# An antibody against a charged patch on a nucleotidyltransferase domain

At the start of one strand in this target sits a glutamate, an acidic residue with arginines for neighbors. In the starting design, an arginine from the antibody's heavy chain reaches it, pairing positive charge with negative. Around that pair lie more charged side chains, a few greasy ones and a helix.

The target is a polymerase beta nucleotidyltransferase domain-containing protein from Methanomicrobia, and the sequence here may be only one domain of it. The binder is an antibody Fv, the paired variable domains of a heavy and a light chain.

Target sequence: MINIEEKTDLEKIVNAALKEISSVESIYLFGSIAKGEENKKSDYDIAVIVREYPEKDLDKIARIRYSLLRKIKRPLEVLLIGMDDLEYSSPFLYEIYHASRLLYGTDILIRCKNIVENIRPIIAEGNKVGYHV

Starting design: VH: QVQLQQSGPELVKPGASVKISCKASGYTFTVSTMSWVKQRPGEGPEWIGRIRPNDGRTSSTGKFKDKATLTADKSSNTAYIHLSSLTSEDSAVYFCARLILTDGEDYWGQGTTLTVSS VL: DIQMTQSPASLSASVGEAVTITCRLSENTYSYVAWYQQKQGKSPQLLVYRTSNLAEGVPSRFSGSGSGTQFSLKINSLQPEDFGTYYCQHEDYDIDTFGGGTKLEIK

This is the structural model for those sequences.
Amino acid sequence: MINIEEKTDLEKIVNAALKEISSVESIYLFGSIAKGEENKKSDYDIAVIVREYPEKDLDKIARIRYSLLRKIKRPLEVLLIGMDDLEYSSPFLYEIYHASRLLYGTDILIRCKNIVENIRPIIAEGNKVGYHV
Amino acid sequence: QVQLQQSGPELVKPGASVKISCKASGYTFTVSTMSWVKQRPGEGPEWIGRIRPNDGRTSSTGKFKDKATLTADKSSNTAYIHLSSLTSEDSAVYFCARLILTDGEDYWGQGTTLTVSS
Amino acid sequence: DIQMTQSPASLSASVGEAVTITCRLSENTYSYVAWYQQKQGKSPQLLVYRTSNLAEGVPSRFSGSGSGTQFSLKINSLQPEDFGTYYCQHEDYDIDTFGGGTKLEIK
Repeated sequence: MINIEEKTDLEKIVNAALKEISSVESIYLFGSIAKGEENKKSDYDIAVIVREYPEKDLDKIARIRYSLLRKIKRPLEVLLIGMDDLEYSSPFLYEIYHASRLLYGTDILIRCKNIVENIRPIIAEGNKVGYHV
Repeated sequence: QVQLQQSGPELVKPGASVKISCKASGYTFTVSTMSWVKQRPGEGPEWIGRIRPNDGRTSSTGKFKDKATLTADKSSNTAYIHLSSLTSEDSAVYFCARLILTDGEDYWGQGTTLTVSS
Repeated sequence: DIQMTQSPASLSASVGEAVTITCRLSENTYSYVAWYQQKQGKSPQLLVYRTSNLAEGVPSRFSGSGSGTQFSLKINSLQPEDFGTYYCQHEDYDIDTFGGGTKLEIK
């Protein structure tokens, strides 16, 4: 469950991403918080889906993180994903399709169902160690 | 508290244009899209389109692409729908809505009645 | 654009009965369906989102289900406040579409 403080933080994160990146199509929360498996040390894991990769993308990510320093309650991790990259199967696509929450824009991951259904996790000794893609 | 306040009712002549406003408060205007919905008396709602206030990008159905123009003013937290070349078929109530369907949240304006009469 | 066919167009039922309303999409978009209730003179209000999730404060007698091109809203044990008009809504990547509605009247 995302509480009021986390909702406020997520709104600040979305606003910061939109100020730095003009080509944003959608923004998703993923990782432990999206799964309901978080603890007090868990990060905000944010996927920013872009229509095209911006120039100086690492600098823009750094500015997003810096602009939120001491303004949000959890560490922030930001991942940029191009829309064209959603047309290919990947372990990351499997994970965000199954456990993510749309924060901004259109829910474009719903179009990925066919691709994701052909991705299978690899289990060794009871733990996930990879994916069959 | 999220609120969407729409402009008042409009009575206009065929062939004219009208601009309906939707002022948002209680959230950061640029972090959501805003939808517009048409509803004629006795009929169901009809989705017109949506706007992303942050960058002005819009989506609309083919039926409304030449009828409605969606805009947003970030400085006043206001979304607009501009309806042109009005006919009696455009007489309806128009709603703005902030729909966060992945979270199960919906917020609606009070509606604006448009009457097109000669 | 995706077409939605909602059925039945109208339905009469008694308090305490169960009813099911359906919504059919013209093609499988791998998307979700939302359900709304609308009282006369008011805006629609969300009941169900992402096919099967209840919106905040919606009674558990409401349930949504479906996949592919066929979706349903079920109301178990109708209450007097449940009479009104119900609409499905499809969310595509770019375009959202409403169904034509089902008017639920007291018998």

The glutamate is E25, and the arginine that meets it is H:R52. Binder residues carry the prefix H: or L: for their chain, and target residues carry none. Numbering simply runs along each chain. Nothing here is measured: the structures and every change in binding are computed predictions. Each round mutates the template, the best design so far, and a mutation is carried forward only if predicted binding improves.

## Around R51 and the tip of CDR-L1

Q: Does H:D55N in CDR-H2, together with L:S31Y in CDR-L1, sacrifice predicted binding strength?

A: Yes, a large share of the predicted strength is sacrificed, so the template stays as it is. In the template, H:D55 forms a salt bridge with R51, while L:S31 only grazes I110. The variant yields no reliable pose, so its new contacts can't be read. Asparagine is neutral and can't replace that salt bridge, which may contribute, but the round doesn't separate the two mutations.

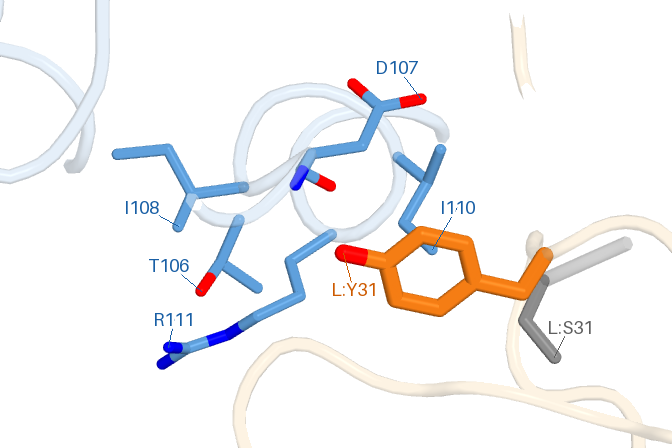
L:S31Y laid onto the earlier design's pose, with the old side chain gray, the new one orange and target residues including I110 and D107 blue. The close-ups each come from a single predicted structure, whose polar contacts are dashed; the text follows the consensus of the predictions, so the two can differ.

Q: Briefly: H:R57Y, also in CDR-H2, and predicted binding?

A: Impairs it, by a wide margin, and H:R57 stays. This arginine lies against R51 despite their like charges. Tyrosine would remove that repulsion, so charge alone would suggest a gain. The prediction goes the other way, and without a trustworthy pose for the variant, the contacts don't explain why.

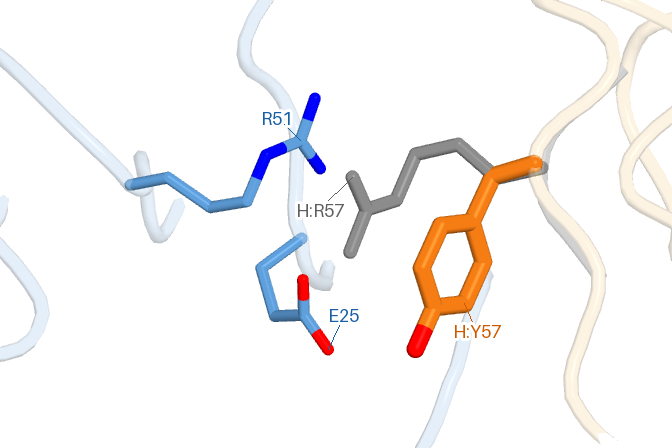
H:R57Y laid onto the earlier design's pose, near E25 and R51.

Q: Are L:Y30G and L:S31T, neighbors in CDR-L1, deleterious to predicted binding of the target?

A: No; the pair is predicted to be advantageous, and both mutations join the template. L:Y30 rests on K113 and N114, whereas L:G30 makes only slight contact with I110 and K113. L:T31 stays at the fringe of I110, as the serine did. Contact is lost, yet the prediction improves, so the contacts don't account for the gain. Nor does the round show which mutation matters.

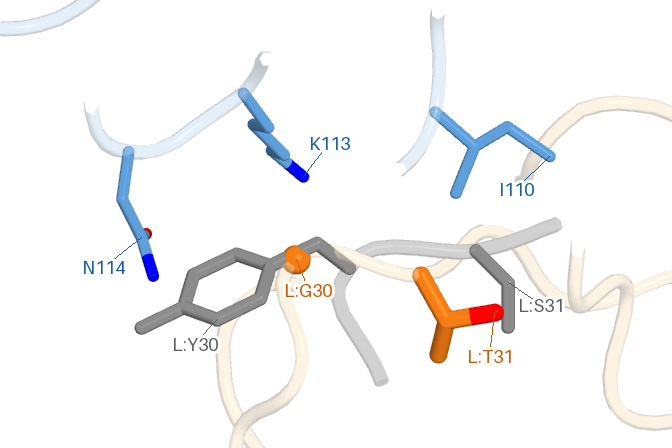
L:Y30G and L:S31T in CDR-L1, near I110, K113 and N114.

Q: Does H:T30S in CDR-H1, along with L:T31I in CDR-L1, sacrifice predicted binding strength?

A: Yes, heavily in the model, and the template keeps both threonines. H:T30 has only light contact with N15, L18 and Y104, and L:T31 has just as little with I110. Serine is slightly smaller than threonine, and isoleucine is greasier. Neither change obviously foretells so large a drop, and no dependable pose emerges to explain it or to say which mutation is at fault.

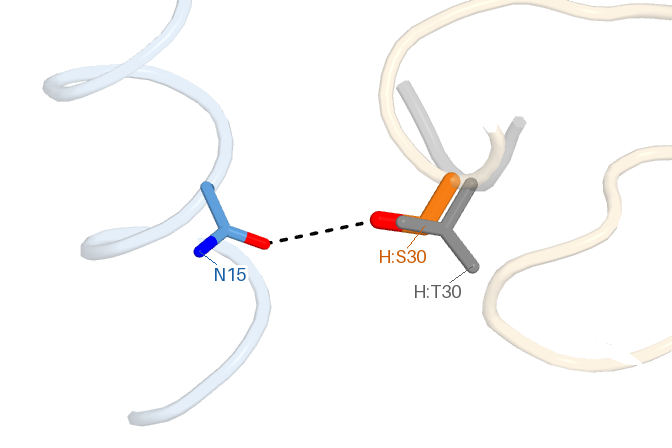
H:T30S in CDR-H1, near N15.

## CDR-H3 on the strand, CDR-H2 at E25

Q: Briefly: H:T102G in CDR-H3 and predicted binding?

A: No real effect, so the template keeps the threonine. H:T102 sits against L102 on the target strand. Glycine has no side chain to do that, but its backbone hydrogen-bonds to R101 instead. One modest contact replacing another may be why the prediction hardly moves.

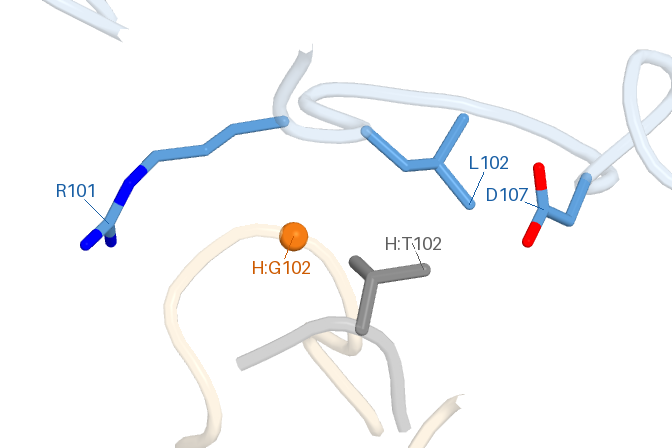
H:T102G in CDR-H3, near R101, L102 and D107.

Q: Is the pair H:R52K in CDR-H2 and L:R50S in CDR-L2 deleterious to predicted binding of the target?

A: Yes, strongly so by prediction, and both arginines remain. H:R52 has a salt bridge with E25, and its side chain hydrogen-bonds to the backbone of V24 and E25, even with R51's like charge close by. L:R50 has its own salt bridge with D107. Lysine keeps the positive charge, but serine doesn't, so losing the D107 pairing is one plausible cost. The variant has no reliable pose, and the two effects can't be separated.

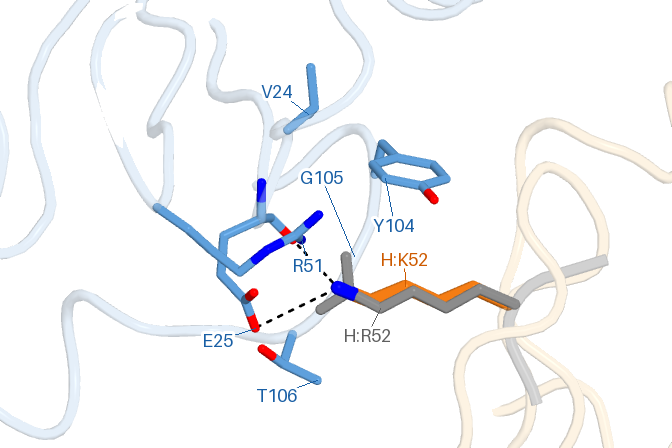
H:R52K in CDR-H2, near V24, E25, R51, Y104, G105 and T106.

Q: Does L:T29V in CDR-L1 sacrifice predicted binding strength?

A: No, predicted strength is preserved, though without a gain, so the threonine stays. Both side chains come only marginally near I110. Valine is about the same size as threonine but less polar, and with so little contact here, that difference probably has little to act on.

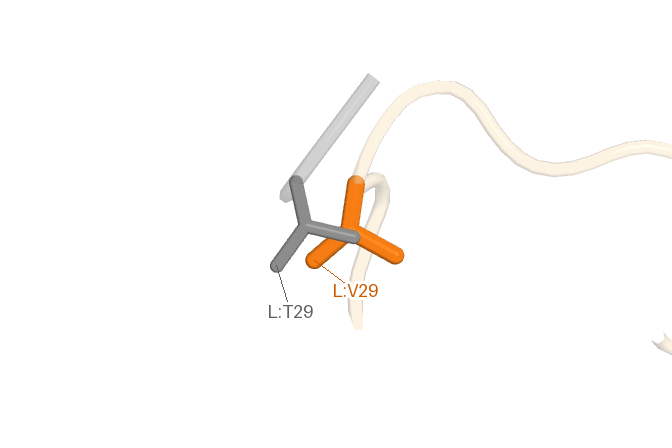
L:T29V in CDR-L1, with no target residue close enough to be drawn.

Q: Briefly: H:R52I in CDR-H2, with L:G30Y in CDR-L1, and predicted binding?

A: Impairs it severely, according to the model, and the template is unchanged. H:I52 turns to Y104 and G105, and the links to V24 and E25 are gone. L:Y30 settles on N114. Nearby, H:N54 and H:D55 pick up Y104 and H:R57 reaches the backbone of V24, but H:V31 loses E11 and N15, and H:R57 comes off R51. Isoleucine has no charge to offer E25, a likely part of the cost, although the tyrosine may share the blame.

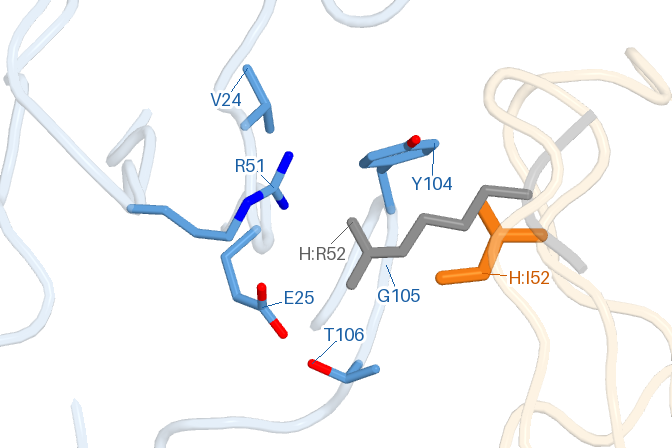
H:R52I in CDR-H2, near V24, E25, R51, Y104, G105 and T106.

## CDR-H1 on the helix, and CDR-L3

Q: Are H:T28I in CDR-H1 and L:D94E in CDR-L3 deleterious to predicted binding of the target?

A: No; together they are predicted to be advantageous, and both enter the template. H:T28 hydrogen-bonds to E11 and rests against it. H:I28 keeps a hydrogen bond to E11 through its backbone and covers N15 as well. The larger, greasier side chain may help by covering more of the helix. L:D94 has no steady contact, while L:E94 comes near E25, a like charge that offers no obvious benefit. The gain still belongs to the pair.

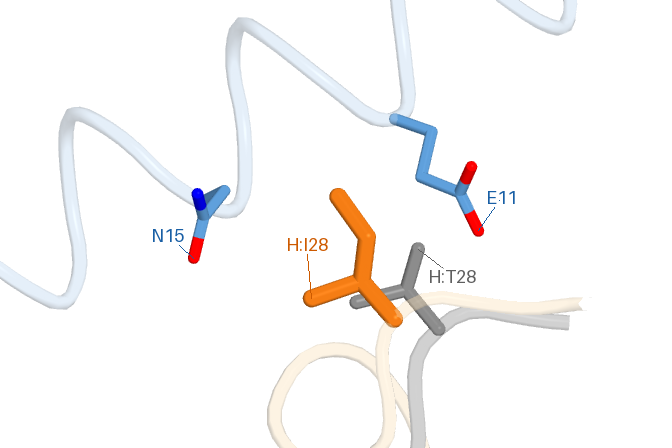
H:T28I in CDR-H1, near E11 and N15.

Q: On this new template, does H:T102G sacrifice predicted binding strength?

A: No, predicted strength is again preserved, and again the threonine stays. Here H:T102 not only touches L102 but also hydrogen-bonds to its backbone. Glycine gives that up and gains a backbone hydrogen bond to R101. L:E94 also moves out of E25's reach. As before, the exchange looks roughly even.

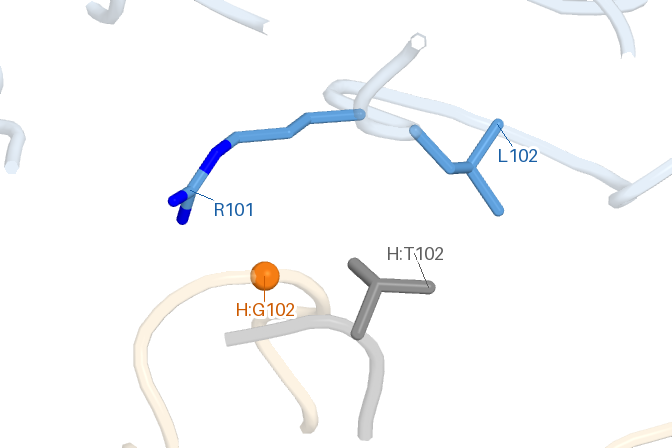
H:T102G on the newer template, near R101 and L102.

Q: Briefly: L:E91K in CDR-L3 and predicted binding?

A: No clear effect, so L:E91 stays. Reversing a charge is a drastic change on paper, but either side chain merely skirts I110, which is uncharged. That may be why the swap matters so little. The model does show new contacts elsewhere, H:L101 against L103 and L:Y32 hydrogen-bonded to D107, but they bring no predicted gain.

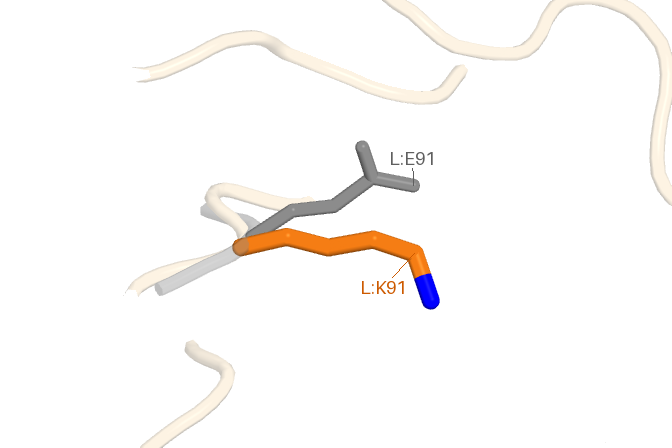
L:E91K in CDR-L3, with no target residue close enough to be drawn.

## Back to CDR-L1, CDR-H3 and E25

Q: Is L:T31G in CDR-L1 deleterious to predicted binding of the target?

A: No; it is predicted to be advantageous, and the glycine joins the template. This mutation comes alone, so the gain is its own. Threonine and glycine both sit at the edge of I110, so the contacts don't explain the improvement. Glycine is smaller and more flexible, and either trait might suit this spot.

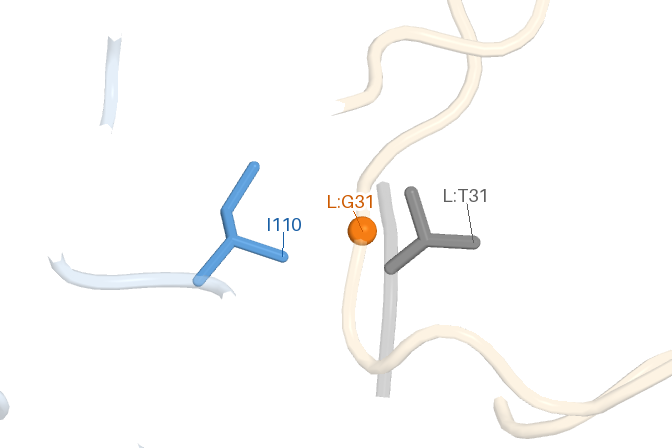
L:T31G in CDR-L1, near I110.

Q: Does H:T102G, now paired with L:N53D in CDR-L2, sacrifice predicted binding strength?

A: No, predicted strength holds about level, and the template stays as it is. H:G102 has only faint contact with R101 and L102. L:N53 has no steady contact, and L:D53 just reaches R101. Meanwhile H:D103 loses its salt bridge with R101. An acidic newcomer near R101 might offset some of that loss, but the contacts don't settle it.

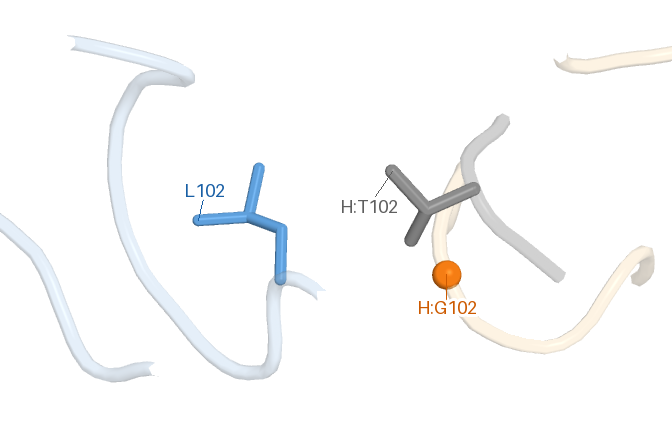
H:T102G in the round with L:N53D, near L102.

Q: Briefly: H:R52W in CDR-H2 and predicted binding?

A: Impairs it, plainly, and H:R52 stays. Tryptophan lies on Y104 and T106 but gives up the salt bridge with E25 and the hydrogen bonds to the backbone of V24 and E25. H:R57 leaves R51 and forms a salt bridge with E25 instead. Since the mutation comes alone, the loss is its own. A large aromatic surface apparently doesn't make up for the charge and polarity of arginine here.

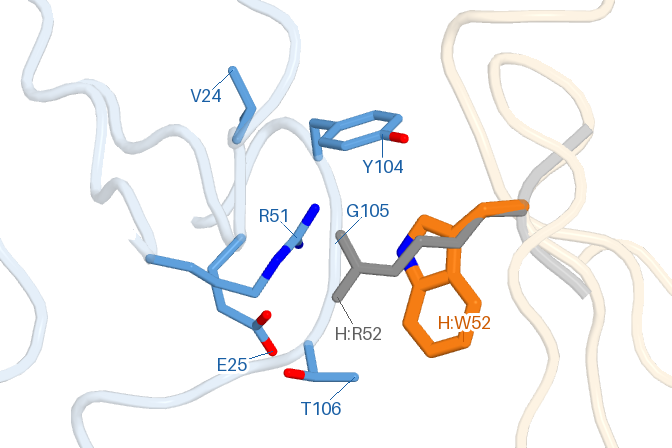
H:R52W in CDR-H2, near V24, E25, R51, Y104, G105 and T106.

## The final design

The best design overall is the template left after the last round. It differs from the start by H:T28I, L:Y30G, L:S31G and L:D94E, and its predicted binding is far better.

Final design: VH: QVQLQQSGPELVKPGASVKISCKASGYIFTVSTMSWVKQRPGEGPEWIGRIRPNDGRTSSTGKFKDKATLTADKSSNTAYIHLSSLTSEDSAVYFCARLILTDGEDYWGQGTTLTVSS VL: DIQMTQSPASLSASVGEAVTITCRLSENTGGYVAWYQQKQGKSPQLLVYRTSNLAEGVPSRFSGSGSGTQFSLKINSLQPEDFGTYYCQHEDYEIDTFGGGTKLEIK

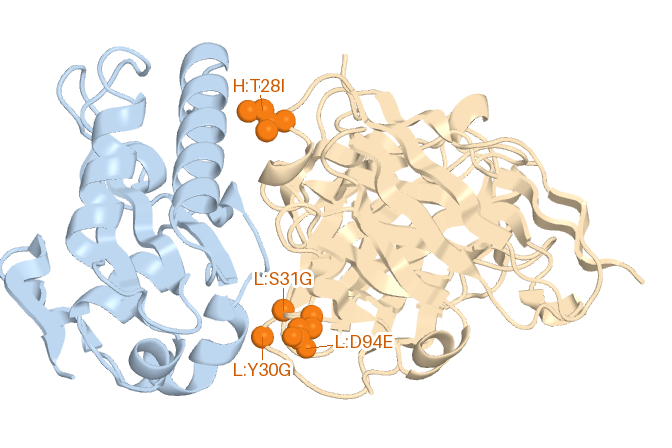
The whole final complex, with the target pale blue, the binder pale orange and the side chains that differ from the start shown as orange spheres.

## What this target wants from a binder

The predictions favor arginine at H:52, where it can pair with E25 and hydrogen-bond to the nearby backbone. Tryptophan there loses on its own, and lysine and isoleucine each lose in company with a light-chain mutation. They also favor arginine at H:57 over tyrosine, for reasons the contacts leave open.

Other charge pairs look worth keeping, with less evidence. H:D55 faces R51 and L:R50 faces D107, and each was replaced only in a losing pair. H:D103 with R101 and H:E105 with K7 were never mutated directly.

On the helix, a greasy side chain at H:28 is a reasonable choice beside E11 and N15, though its gain is shared with L:D94E. In CDR-L1, the predictions favor small residues. Glycine at L:31 helps on its own, glycine at L:30 arrives in a winning pair, and bulkier choices at either position appear only in losing pairs.

H:102, L:29 and L:91 tolerate the changes tried, so they offer freedom more than strength. The main thing to avoid is trading a charge that has a partner for a neutral side chain, even one that finds new surface to cover.